Mutating a minibinder against an HPr family phosphocarrier

The target is an HPr family phosphocarrier from Bacillota.

Target sequence: MIVRELEVLNELGFHSRVACRITRSAGEFQSSVHVKKNGQSFDLKNVTGVMMANAKHGDVVTVEIEGPDEEAAAAAMEKLFAEKFGER

Starting binder sequence: SVEKIKKLMKIAAKLIDEAEKDLEEDPDNEETIEILDKAKELYKILKKALQNGSPNPEEIIEKVNKELNKLFLEFFDDIEAEEAEAASNSNS

Every structure and binding outcome described here comes from computation, not from measurement.

1. N65H + F72M + D77E is strongly disfavored by the calculation. In the binder's third helix, F72 lies against target S16, V47 and M51, whereas methionine reaches only V47. Binder E18 also loses its hydrogen bond to target S16. H65 retains the hydrogen bond to target T48, and position 77 only grazes target R24 either way. Losing the broad aromatic ring is a plausible cause, though not an isolated one.

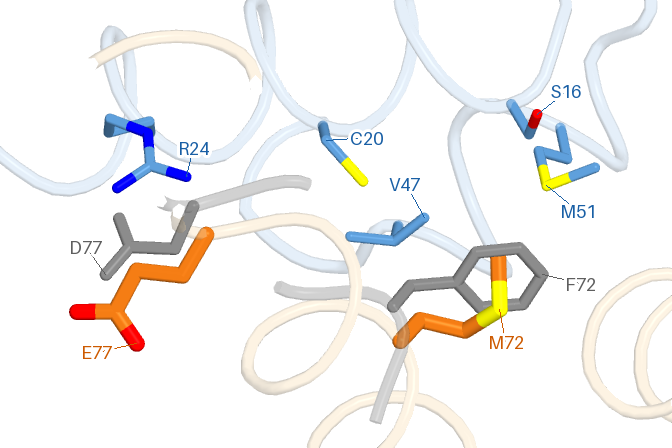
F72M and D77E near target S16, C20, R24, V47 and M51, with old side chains gray, new ones orange and target residues blue. Here and below, any dashes link polar atoms that lie close in one sampled model; the text goes by what most predictions agree on, which may be fewer bonds.

2. With N65S + F76Q, predicted affinity rises. The small serine keeps the hydrogen bond to target T48 and adds one to N46. Q76 still rests on target R17 and C20 but gives up the contact with S16 and a backbone hydrogen bond to R24. Binder E83 gains a salt bridge to target R17. The new polar links may outweigh the losses, and this mutant becomes the working design.

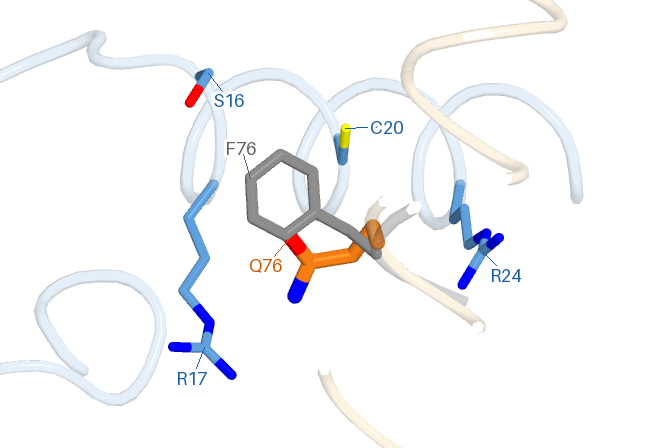
F76Q beside target S16, R17, C20 and R24.

3. S54A + F72A + Q76Y is a much poorer predicted binder. Alanine at 72 touches only target V47, leaving S16 and M51, which again suggests that the ring matters. Y76 trades contact with target R17 for S16. Binder E83 loses its salt bridge, and binder L73 its backbone hydrogen bond to target R24. Loop position 54 makes no lasting contact.

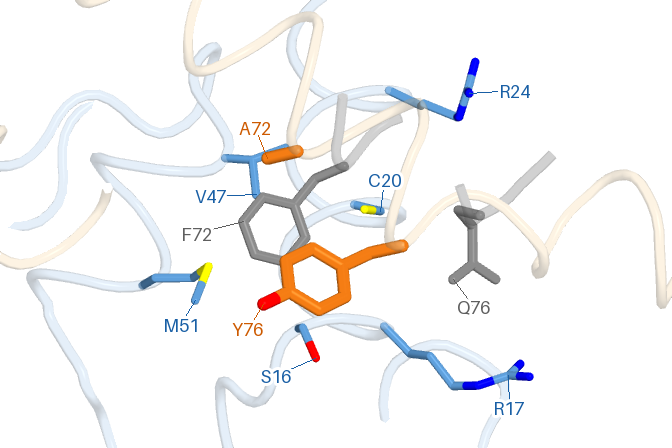
Q76Y and F72A with target S16, R17, C20, R24, V47 and M51.

4. Predicted affinity falls sharply for I11Y + F72D + D77V. The mutant cannot be placed reliably, so only the old contacts guide us. I11, in the first helix, fits against target T48, M51 and M52, where tyrosine may be too bulky. D72 would put a charge against a largely nonpolar patch, and valine cannot form the salt bridge that D77 makes with target R24 in the working design.

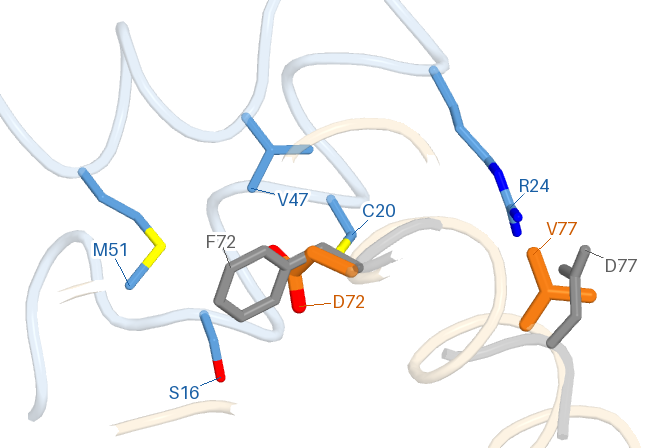
F72D and D77V, overlaid on the earlier design's pose, near target S16, C20, R24, V47 and M51.

5. K7E + E58A + K66N is predicted to be beneficial. K7 only brushes target M52, while E7 settles against it, presumably through the nonpolar stem of its side chain. N66 turns a glancing contact with target N46 into a hydrogen bond, a natural pairing for amides. Position 58 stays off the interface. The credit cannot be divided, and all three mutations enter the working design.

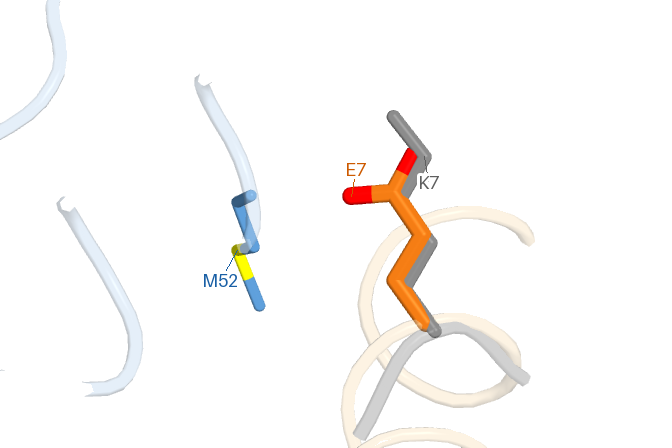
K7E next to target M52.

6. The calculation heavily disfavors E18R + L68V + E80R, and gives no trustworthy binding pose. The mutations replace E18, which hydrogen-bonds to target S16, shorten L68, which leans on target T48, and reverse the charge of E80 near target R17. Adding arginines opposite an arginine-rich target helix could well cause repulsion.

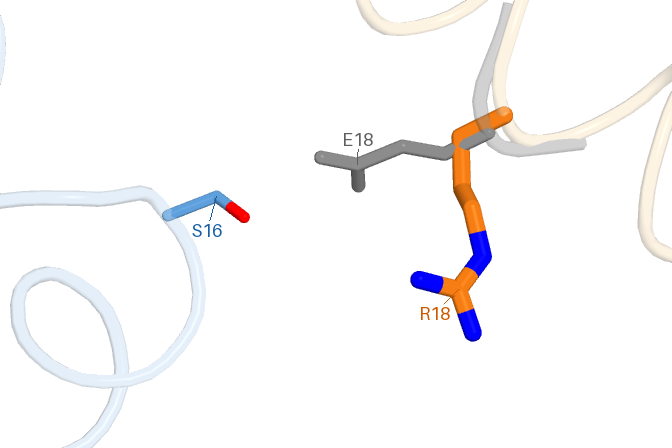
E18R, overlaid on the earlier design's pose, beside target S16.

7. L8E + K14M + D77E is a poorer predicted binder. L8 covers target T48 and M52, but glutamate holds only M52 and brings charge to a nonpolar contact. E77 loses the salt bridge to target R24, which binder E80 takes up. M14 lies more closely against target M51 than lysine does, apparently without making up for the other changes.

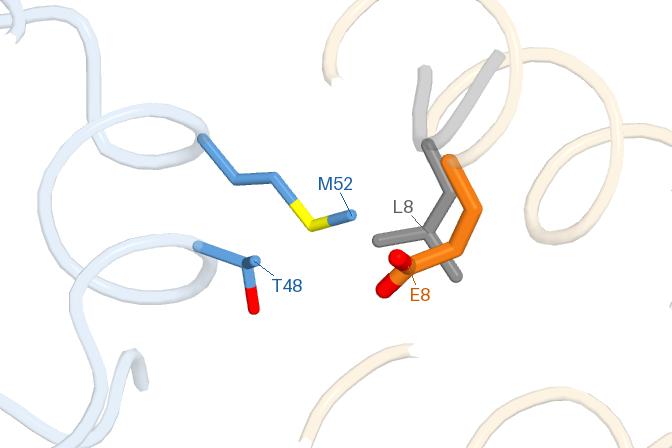
L8E with target T48 and M52.

8. E25K + Q76Y is predicted to be neutral. Y76 keeps glutamine's contacts with target R17 and C20 and adds both packing and a hydrogen bond at S16, while position 25 has no persistent contact. The richer contacts bring no clear predicted gain, so neither mutation is kept.

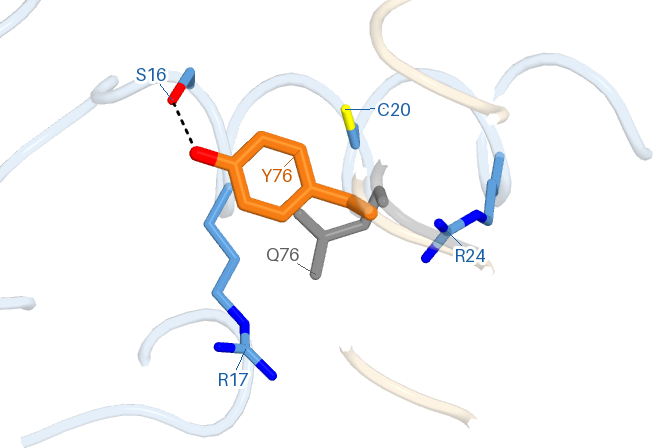
Q76Y among target S16, R17, C20 and R24.

9. For K48D + S65N + Q76Y, predicted affinity falls. Y76 makes the same contacts as in mutant 8, so suspicion shifts to the other mutations. Yet binder position 48, in the second helix, is away from the target, and N65 hydrogen-bonds to target T48, whereas S65 now only skims N46 and T48. The contacts do not explain the decline.

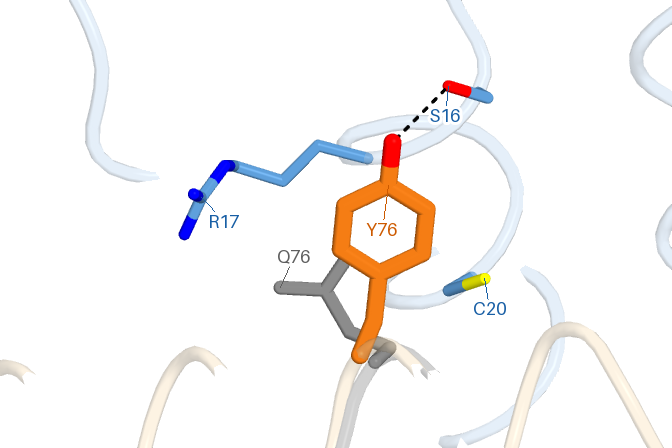
Q76Y facing target S16, R17 and C20.

10. E7Q + K44S + S65D is predicted to be deleterious. Q7 preserves the contact with target M52, position 44 stays clear of the target, and D65 forms hydrogen bonds to target N46 and T48. Binder K4 and N69 even gain contacts with target M52 and V47, respectively. Partly burying a charge at 65 might be costly, but nothing in the contacts shows a loss.

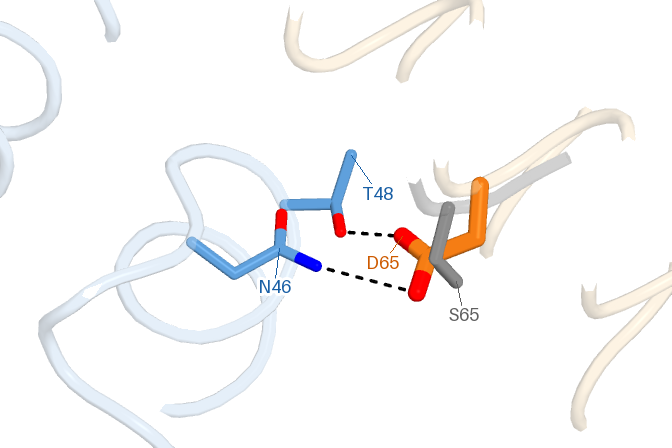
S65D near target N46 and T48.

11. K14I + N66K + A81E leaves predicted affinity essentially unchanged. Isoleucine makes a firmer nonpolar contact with target M51 than K14 does, while K66 gives up the hydrogen bond to target N46. Position 81 does not engage the target. Gain and loss may cancel, or both may be minor; the working design stands.

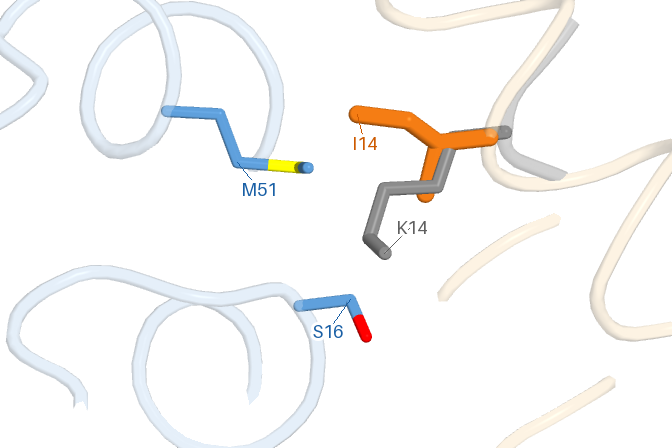
K14I beside target S16 and M51.

12. K21T + Q76Y + E82R is favored by the calculation. Y76 again adds packing and a hydrogen bond at target S16 while staying on R17 and C20. Binder E80 gains a salt bridge to target R17, although binder L73 loses its backbone hydrogen bond to target R24. Binder positions 21 and 82 make no stable contact, but since tyrosine brings no gain in mutant 8, they may help indirectly. All three mutations join the working design.

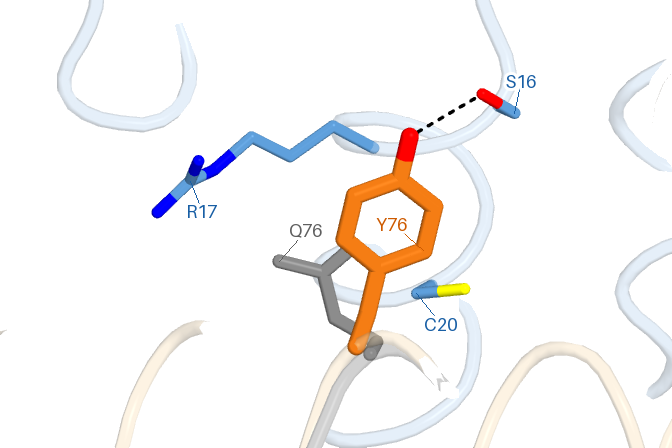
Q76Y with target S16, R17 and C20.

13. Predicted affinity drops steeply with L73F + E80L. L73 nestles among target C20, T23, R24 and V47; the larger, stiffer phenylalanine keeps only T23 and R24, suggesting a poor fit. L80 touches target R21 but cannot replace glutamate's salt bridges to R17 and R21. Either loss could be responsible.

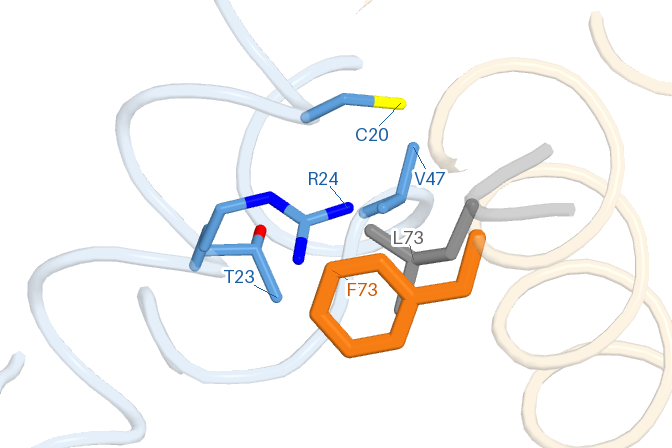
L73F among target C20, T23, R24 and V47.

14. E31I + K44Q + F72A is predicted to be highly deleterious. Positions 31 and 44, in the second helix, lie outside the interface. A72 loses target S16 and M51, keeping only V47, and binder Y76 loses its hydrogen bond to target S16. Removing the ring is the likeliest cause, and seems to unsettle a neighbor too.

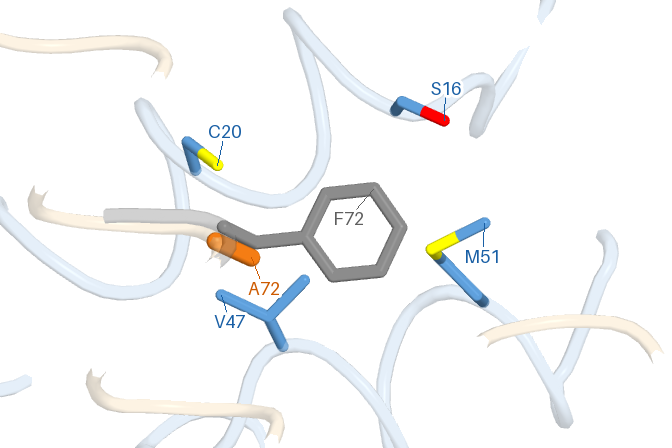
F72A with target S16, C20, V47 and M51.

15. I11L + D77E + E80K is a far poorer predicted binder. L11 meets target T48, M51 and M52 just as isoleucine does, and E77 keeps the salt bridge to target R24. K80, however, loses the salt bridges to target R17 and R21, and binder N66 loses its hydrogen bond to target N46. The charge reversal is the leading suspect, since lysine should be repelled by those arginines.

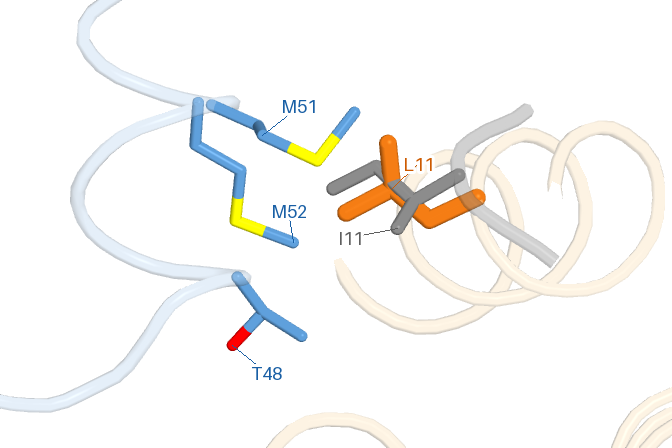
I11L against target T48, M51 and M52.

16. N66K + F72A is strongly disfavored by the calculation. K66 loses the hydrogen bond to target N46, and A72 again retains only target V47. Binder L73 slips off target R24 and binder Y76 off R17, though binder D77 gains packing against R24. Because N66K is tolerated in mutant 11, F72A probably does most of the damage.

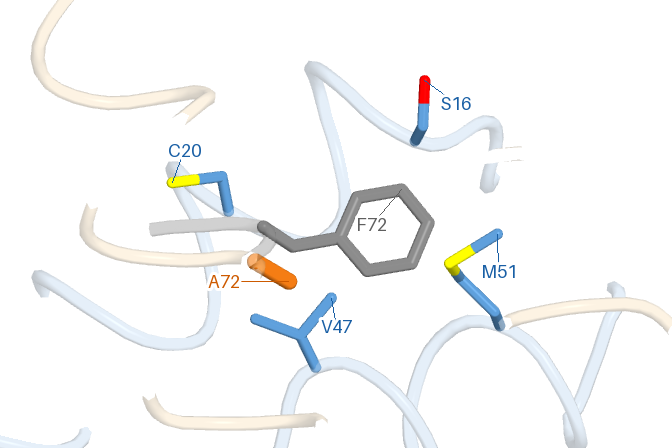
F72A near target S16, C20, V47 and M51.

The best design overall is mutant 12, a far better predicted binder than the start, with a confidently modelled interface. It carries K7E + K21T + E58A + N65S + K66N + F76Y + E82R.

Final binder sequence: SVEKIKELMKIAAKLIDEAETDLEEDPDNEETIEILDKAKELYKILKKALQNGSPNPAEIIEKVSNELNKLFLEFYDDIEAREAEAASNSNS

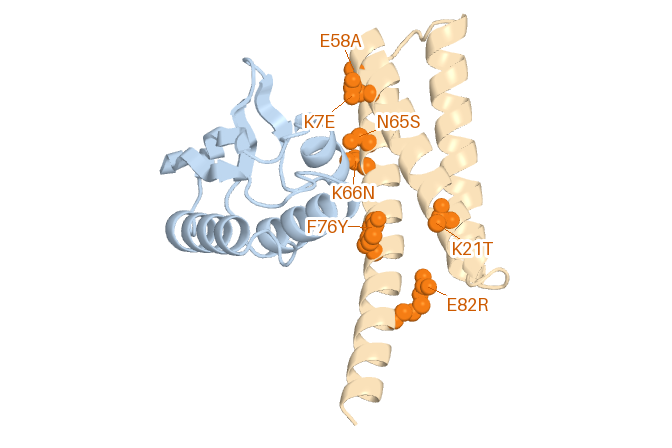
The whole final complex, with the target pale blue, the binder pale orange and side chains that differ from the start as orange spheres.

For this target, the predictions favor a nonpolar center bordered by polar and acidic side chains. The clearest preference is phenylalanine at binder position 72, spanning target S16, V47 and M51: every mutant replacing it fares far worse, though each carries other mutations. Around it, the favored design keeps aliphatic side chains, with L73 among target C20, T23, R24 and V47, and L8, I11 and L68 over the surface formed by target T48, M51 and M52.

At the rim, binder E18 and Y76 hydrogen-bond to target S16, binder N66 to target N46, and binder N69 to the backbone of target V47, while binder E7 rests on target M52. Position 76 accepts glutamine or tyrosine, and mutants with serine at 65 do better than those with asparagine or aspartate. The target's arginines call for acids: binder D77 for R24, E80 for R17 and R21, and E83 for R17.

The predictions argue against replacing F72 or the acid at 80 and, less firmly, against larger rings at 11 or 73, charge at 8, and changes to D77. Extra contacts alone do not ensure higher predicted affinity.